# Reshaping a minibinder against Transmembrane protein 208

Our target was Transmembrane protein 208 from Haemonchus.

Target sequence: MSAPDPKKESAPDPKKEKTPESTTKSKSEKPGKPQESIVTVILTAIQNIWTKIANFFYTLFMVIKFIVTKPDVAWDLITTSFHLIKVAKEAGLWSWSQLWDMFYMQTIAPMVRAQQVEDAVKAQ

Starting minibinder: DDDDKKEILNEYIEAIEELASKFRKLKKKVKPDSSKSILVDAFFDNLENYKEILKAVINSKNFSKLSKKAEKKIKKNIRLFFRFLEEKFEKLEK

A model of the two together, with the target as the first chain:
Amino acid sequence: MSAPDPKKESAPDPKKEKTPESTTKSKSEKPGKPQESIVTVILTAIQNIWTKIANFFYTLFMVIKFIVTKPDVAWDLITTSFHLIKVAKEAGLWSWSQLWDMFYMQTIAPMVRAQQVEDAVKAQ
Amino acid sequence: DDDDKKEILNEYIEAIEELASKFRKLKKKVKPDSSKSILVDAFFDNLENYKEILKAVINSKNFSKLSKKAEKKIKKNIRLFFRFLEEKFEKLEK
């Protein structure tokens, strides 16, 4: 006594009539794509790479400056973050990339922000 | 049993909330933008993140599959974390 439940999804399921898609091939009349847009994409990509490199060295410098000027605070920040990371690692729910992000947000980012604030105050 | 394990972790979460409350009150007493203020903020944020990690463990689909070795390491790390932060709280409170 089964009652089949229909999955009606149907409507006619499309069959596969693969008409050669003569219109999809680009026909394409295409107005020519500007060459400048390709150059702009490449230059933007190069700029993004250089920006990431510059941000990395800026962060490294600010962290080193923080550690050299406040080593006891830096030690306590690092130690506290390692306790967090150890538990997250043992739970096994997070990838290595996620563990690095936890460490970065809990240790490196606060050091950089604190050093930025201190530098801004001293420049005034 | 899973319910017993969850109860133990929930007790740790409650203890974390109590310690986080103590750090929040301590923040009102420390000088803004000082080294103590940086540490108090970081310790509070770490306690809140630790709490969220334990909640994620409790709610995980694989919670029942957590090995006894991993469970022992988690309990050990929680106790070391509490001891470390309680010592730092007392030092900062002076």

Every structure and binding outcome here came from a predictive model, and none was measured.

## 1. Alanine 42 to glutamate

We began in the binder's second helix, with alanine 42 to glutamate. Predicted affinity fell sharply. Ala42 had just grazed the target's Leu77 and Gln106, and with glutamate the model found no reliable binding arrangement. Perhaps a longer, charged side chain could not fit there. The starting design remained the parent, our best design so far.

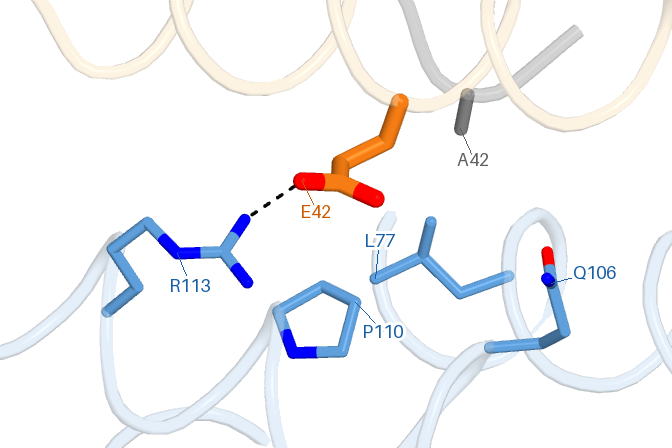
Alanine 42 (old side chain, gray) to glutamate (new, orange), with target Leu77, Gln106, Pro110 and Arg113 in blue. Each close-up shows one of several predicted models, with close polar atoms joined by dashes; a bond that most other predictions lack is treated as absent in the text.

## 2. Isoleucine 53 to serine, leucine 54 to tyrosine

Further along that helix came isoleucine 53 to serine with leucine 54 to tyrosine. The pair was predicted to be very harmful. Ile53 had rested against target Leu84, Ala88 and Trp94, while Leu54 brushed target Val87. Afterward, the binder could not be placed with confidence. Serine may have weakened that hydrophobic cluster, or tyrosine crowded it; this step could not separate the two.

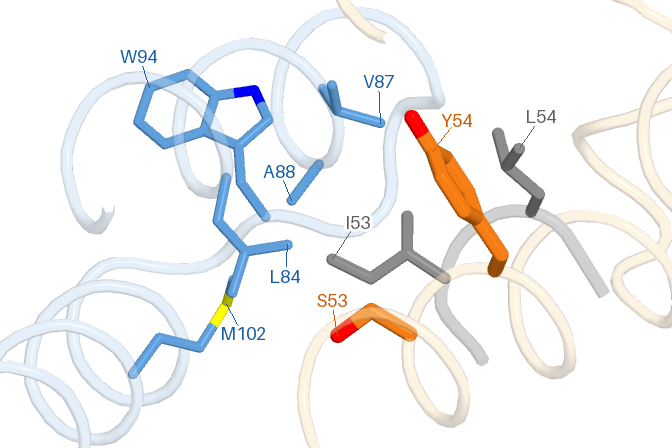
Isoleucine 53 to serine and leucine 54 to tyrosine, with target Leu84, Val87, Ala88 and Trp94.

## 3. Alanine 56 to asparagine

Alanine 56 to asparagine, also in helix 2, underperformed the parent in silico. Alanine's methyl group had sat against target Trp94, whereas asparagine only skimmed target Leu93. A polar amide probably suited that greasy surface poorly.

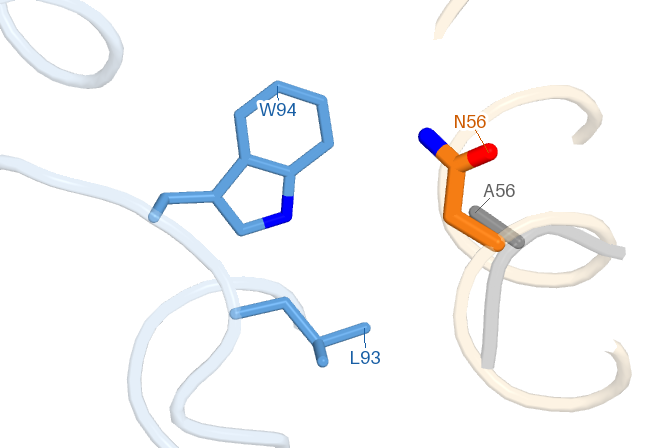
Alanine 56 to asparagine, with target Leu93 and Trp94.

## 4. Leucine 66 to proline

In a binder loop, leucine 66 to proline greatly reduced predicted binding. Leucine had made only glancing contact with target Glu90 and Ala91, yet the variant gave no trustworthy complex. Such light contacts hardly explained the loss; proline's rigid backbone may have distorted the loop.

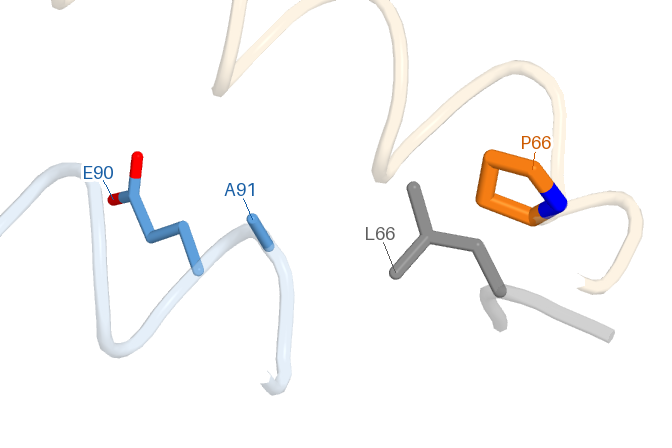
Leucine 66 to proline, with target Glu90 and Ala91.

## 5. Phenylalanine 43 to histidine

Back in helix 2, phenylalanine 43 to histidine made the design less likely to bind, by the model. Phenylalanine had leaned on target Thr80, but histidine merely brushed target Asp76, and binder Phe81 lost contact with target His83. The smaller, more polar ring presumably covered this surface less well.

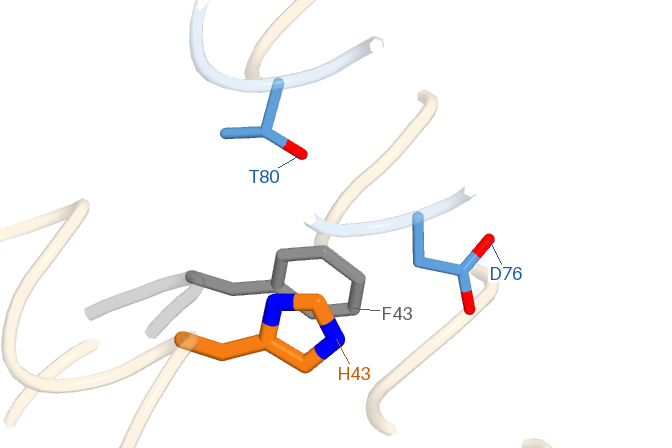
Phenylalanine 43 to histidine, with target Asp76 and Thr80.

## 6. Serine 35 to valine

Early in helix 2 came serine 35 to valine, and predicted affinity rose. Serine had scarcely reached target Lys70 and Val73. Valine settled against target Ala114 instead, and binder Ile38 gained contact with target Pro110. A nonpolar side chain may have helped seat this end of the helix. This design became the parent.

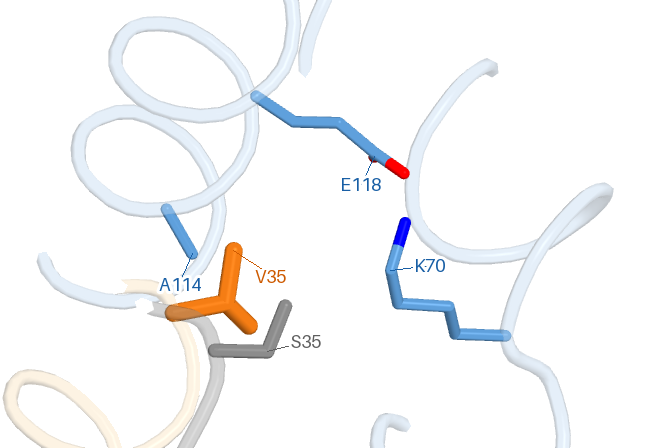
Serine 35 to valine, with the old binder laid onto the new pose, and target Lys70, Ala114 and Glu118.

## 7. Valine 57 to phenylalanine

Toward that helix's other end, valine 57 to phenylalanine was predicted to be helpful. Valine had lightly touched target Ala91 and Leu93; the ring pressed against Ala91. Binder Asn62 and Asn46 also gained hydrogen bonds to the target backbone, at Ala91 and Thr80 respectively. The extra reach plausibly closed a gap, and Phe57 joined Val35 in the parent.

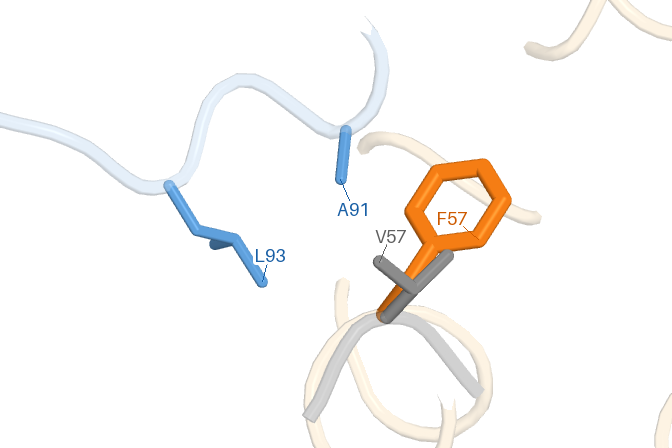
Valine 57 to phenylalanine, with target Ala91 and Leu93.

## 8. Phenylalanine 57 to tyrosine

At the same position, phenylalanine 57 to tyrosine left predicted binding essentially unchanged. Either ring lay against target Ala91, suggesting that the ring mattered and the hydroxyl added little. The parent kept phenylalanine.

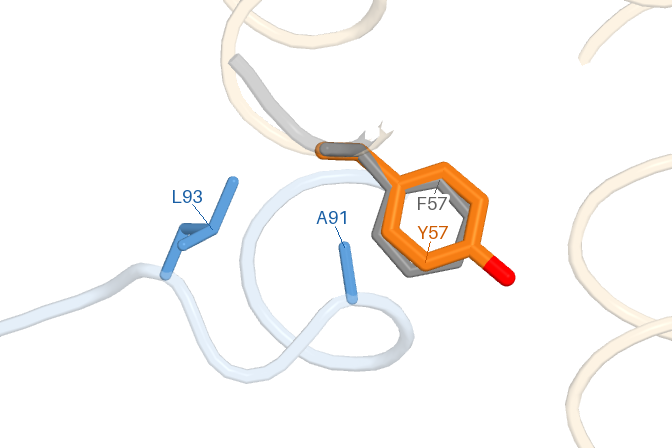
Phenylalanine 57 to tyrosine, with target Ala91 and Leu93.

## 9. Asparagine 62 to phenylalanine

With asparagine 62 to phenylalanine, in the binder's third helix, predicted affinity fell. The hydrogen bond to the backbone of target Ala91 gave way to simple contact with target Gly92. A phenyl ring had no equivalent donor, and its bulk apparently did not compensate. Asn62 stayed.

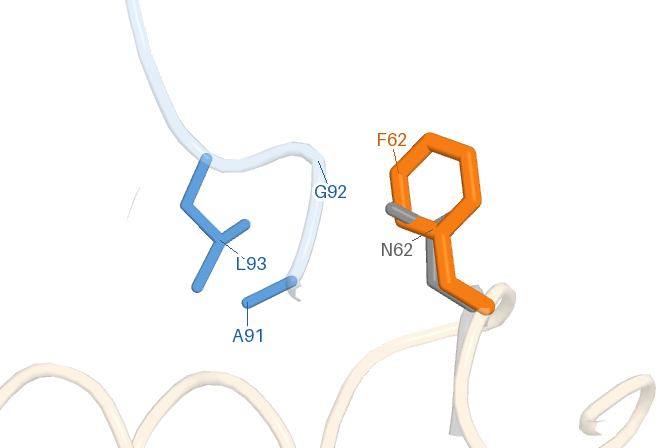
Asparagine 62 to phenylalanine, with target Ala91, Gly92 and Leu93.

## 10. Phenylalanine 43 to tyrosine

Phenylalanine 43 to tyrosine, in helix 2, was predicted to be harmless, though it did not displace the parent. Both side chains met target Thr80. Taken with histidine's result, this suggested a preference for a six-membered aromatic ring, with or without a hydroxyl.

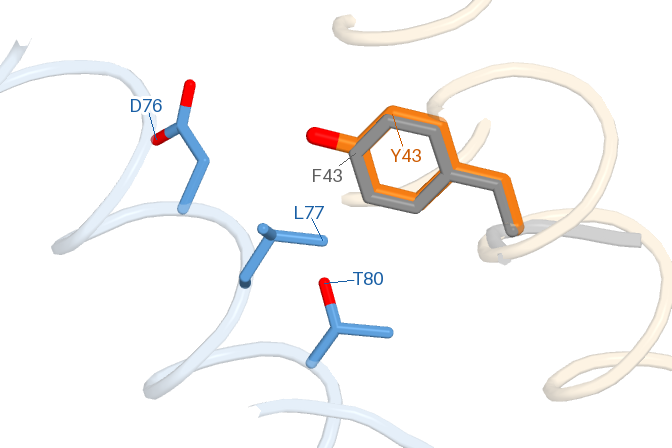
Phenylalanine 43 to tyrosine, with target Asp76, Leu77 and Thr80.

## 11. Asparagine 46 to tyrosine

One helical turn along, asparagine 46 to tyrosine reduced predicted binding. The amide had hydrogen-bonded to target Gln106 and to the backbone of target Thr80. Tyrosine touched both, plus target Leu84, but only the bond from its own backbone to Gln106 survived. Added bulk seemed a poor trade for side-chain hydrogen bonds, and Asn46 remained.

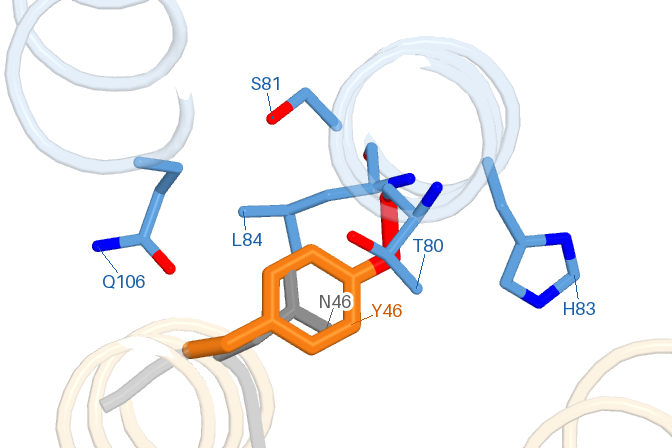
Asparagine 46 to tyrosine, with target Thr80, Leu84 and Gln106.

## 12. Aspartate 4 to glutamate, isoleucine 53 to valine

This step paired aspartate 4 to glutamate, in helix 1, with isoleucine 53 to valine, in helix 2. Together they outperformed the parent in silico, and both were carried forward. Neither residue at position 4 consistently met the target. Ile53 had contacted target Leu84, Val87 and Ala88; valine kept the latter two and exchanged Leu84 for Trp94. Binder Asn46 picked up target Leu84 while losing its side-chain bond to Gln106. The smaller hydrophobic residue may have fitted better, but neither substitution was tested alone.

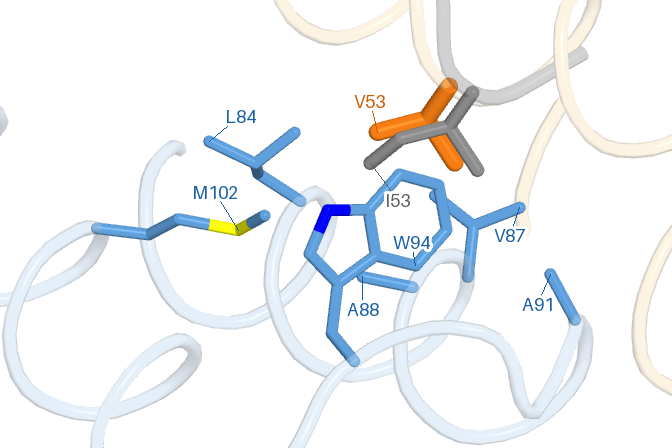
Isoleucine 53 to valine, with target Leu84, Val87, Ala88 and Trp94.

## 13. Phenylalanine 81 to tyrosine

In the binder's fourth helix, phenylalanine 81 to tyrosine left predicted affinity about level. Both rings rested on target His83. Binder Asn77 and Asn46 gained hydrogen bonds to target His83 and Gln106 respectively, while binder Leu80 and Phe84 lost contacts, perhaps cancelling the benefit. The parent stood.

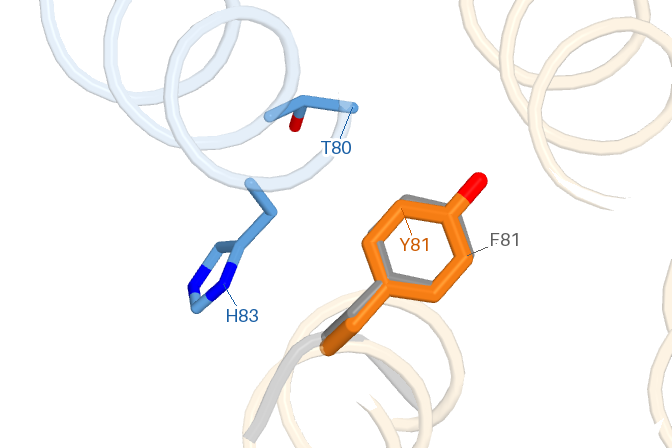
Phenylalanine 81 to tyrosine, with target Thr80 and His83.

## 14. Asparagine 62 to lysine

Asparagine 62 to lysine, in helix 3, was predicted to be harmful and was not kept. In this parent, asparagine hydrogen-bonded to the backbone of target Ala91 and Gly92; lysine simply lay against Gly92. As with phenylalanine, the lost backbone bonding was the likely cost.

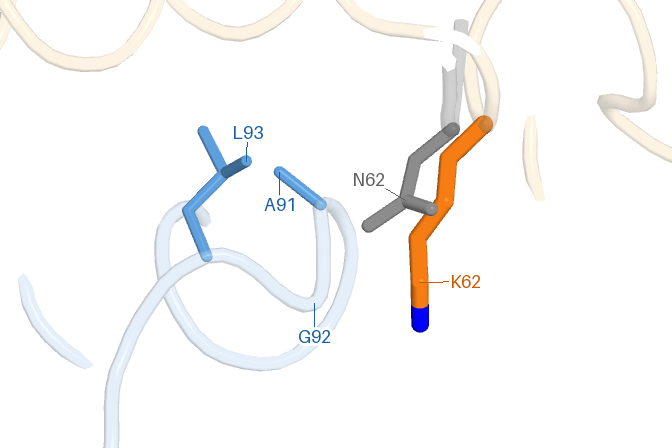
Asparagine 62 to lysine, with target Ala91, Gly92 and Leu93.

## 15. Phenylalanine 81 to tyrosine, glutamate 87 to arginine

Phenylalanine 81 to tyrosine returned alongside glutamate 87 to arginine, both in helix 4. By the model, the design was about as likely to bind as the parent. The ring still met target His83, and binder position 87 had no lasting target contact with either charge, which may explain the indifference. Neither substitution was kept.

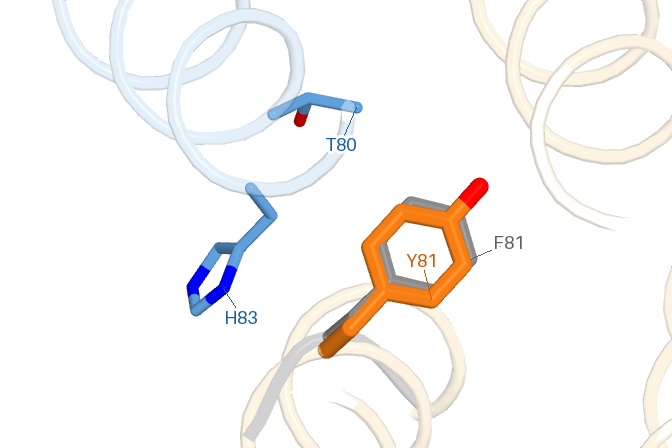
Phenylalanine 81 to tyrosine, with target Thr80 and His83.

## 16. Phenylalanine 84 to leucine

After phenylalanine 84 to leucine, also in helix 4, predicted binding was roughly unchanged. Leucine kept the contacts with target Thr79 and Thr80 but lost Asp76, so an aromatic ring appeared dispensable here. The parent retained Phe84.

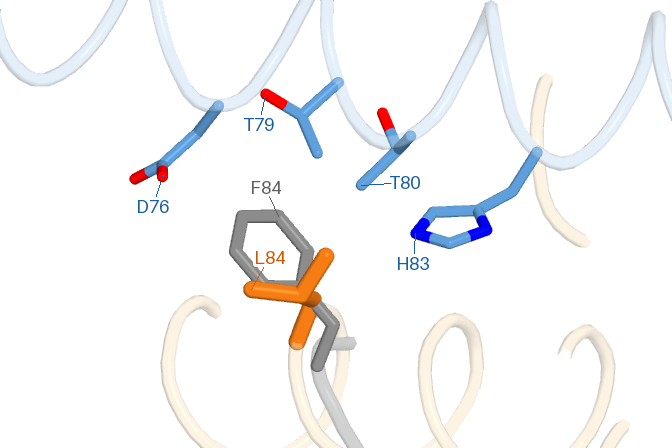
Phenylalanine 84 to leucine, with target Asp76, Thr79 and Thr80.

## What the predictions favored

The best design came from step 12 and far outperformed the start in silico. It carried aspartate 4 to glutamate, serine 35 to valine, isoleucine 53 to valine and valine 57 to phenylalanine.

Final sequence: DDDEKKEILNEYIEAIEELASKFRKLKKKVKPDSVKSILVDAFFDNLENYKEVLKAFINSKNFSKLSKKAEKKIKKNIRLFFRFLEEKFEKLEK

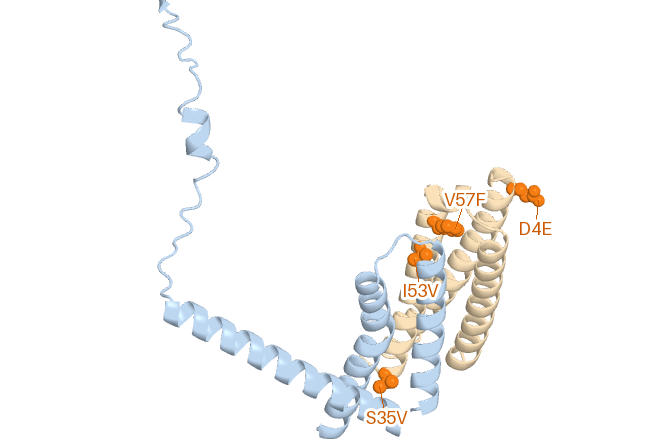
The whole final complex, with the target pale blue, the binder pale orange and side chains that differ from the start as orange spheres.

So what did this target want? The predictions favored a largely hydrophobic face on binder helices 2 and 4. Along helix 2, that meant valine at 35, phenylalanine or tyrosine at 43 and 57 against target Thr80 and Ala91, and compact nonpolar residues at 53 and 56 beside target Trp94. Helix 4 accepted either of those rings at 81, and phenylalanine or leucine at 84. Binder Ile38, Leu39 and Tyr50 also lined the modelled interface, and binder Lys73 and Lys88 formed salt bridges with target Glu90 and Asp76, though none of these was varied.

Amid that packing, the predictions favored binder asparagines at 46 and 62, hydrogen-bonded to the target's backbone. They argued against larger replacements for those amides, and against glutamate at 42, histidine at 43, asparagine at 56, proline at 66, and serine at 53 combined with tyrosine at 54.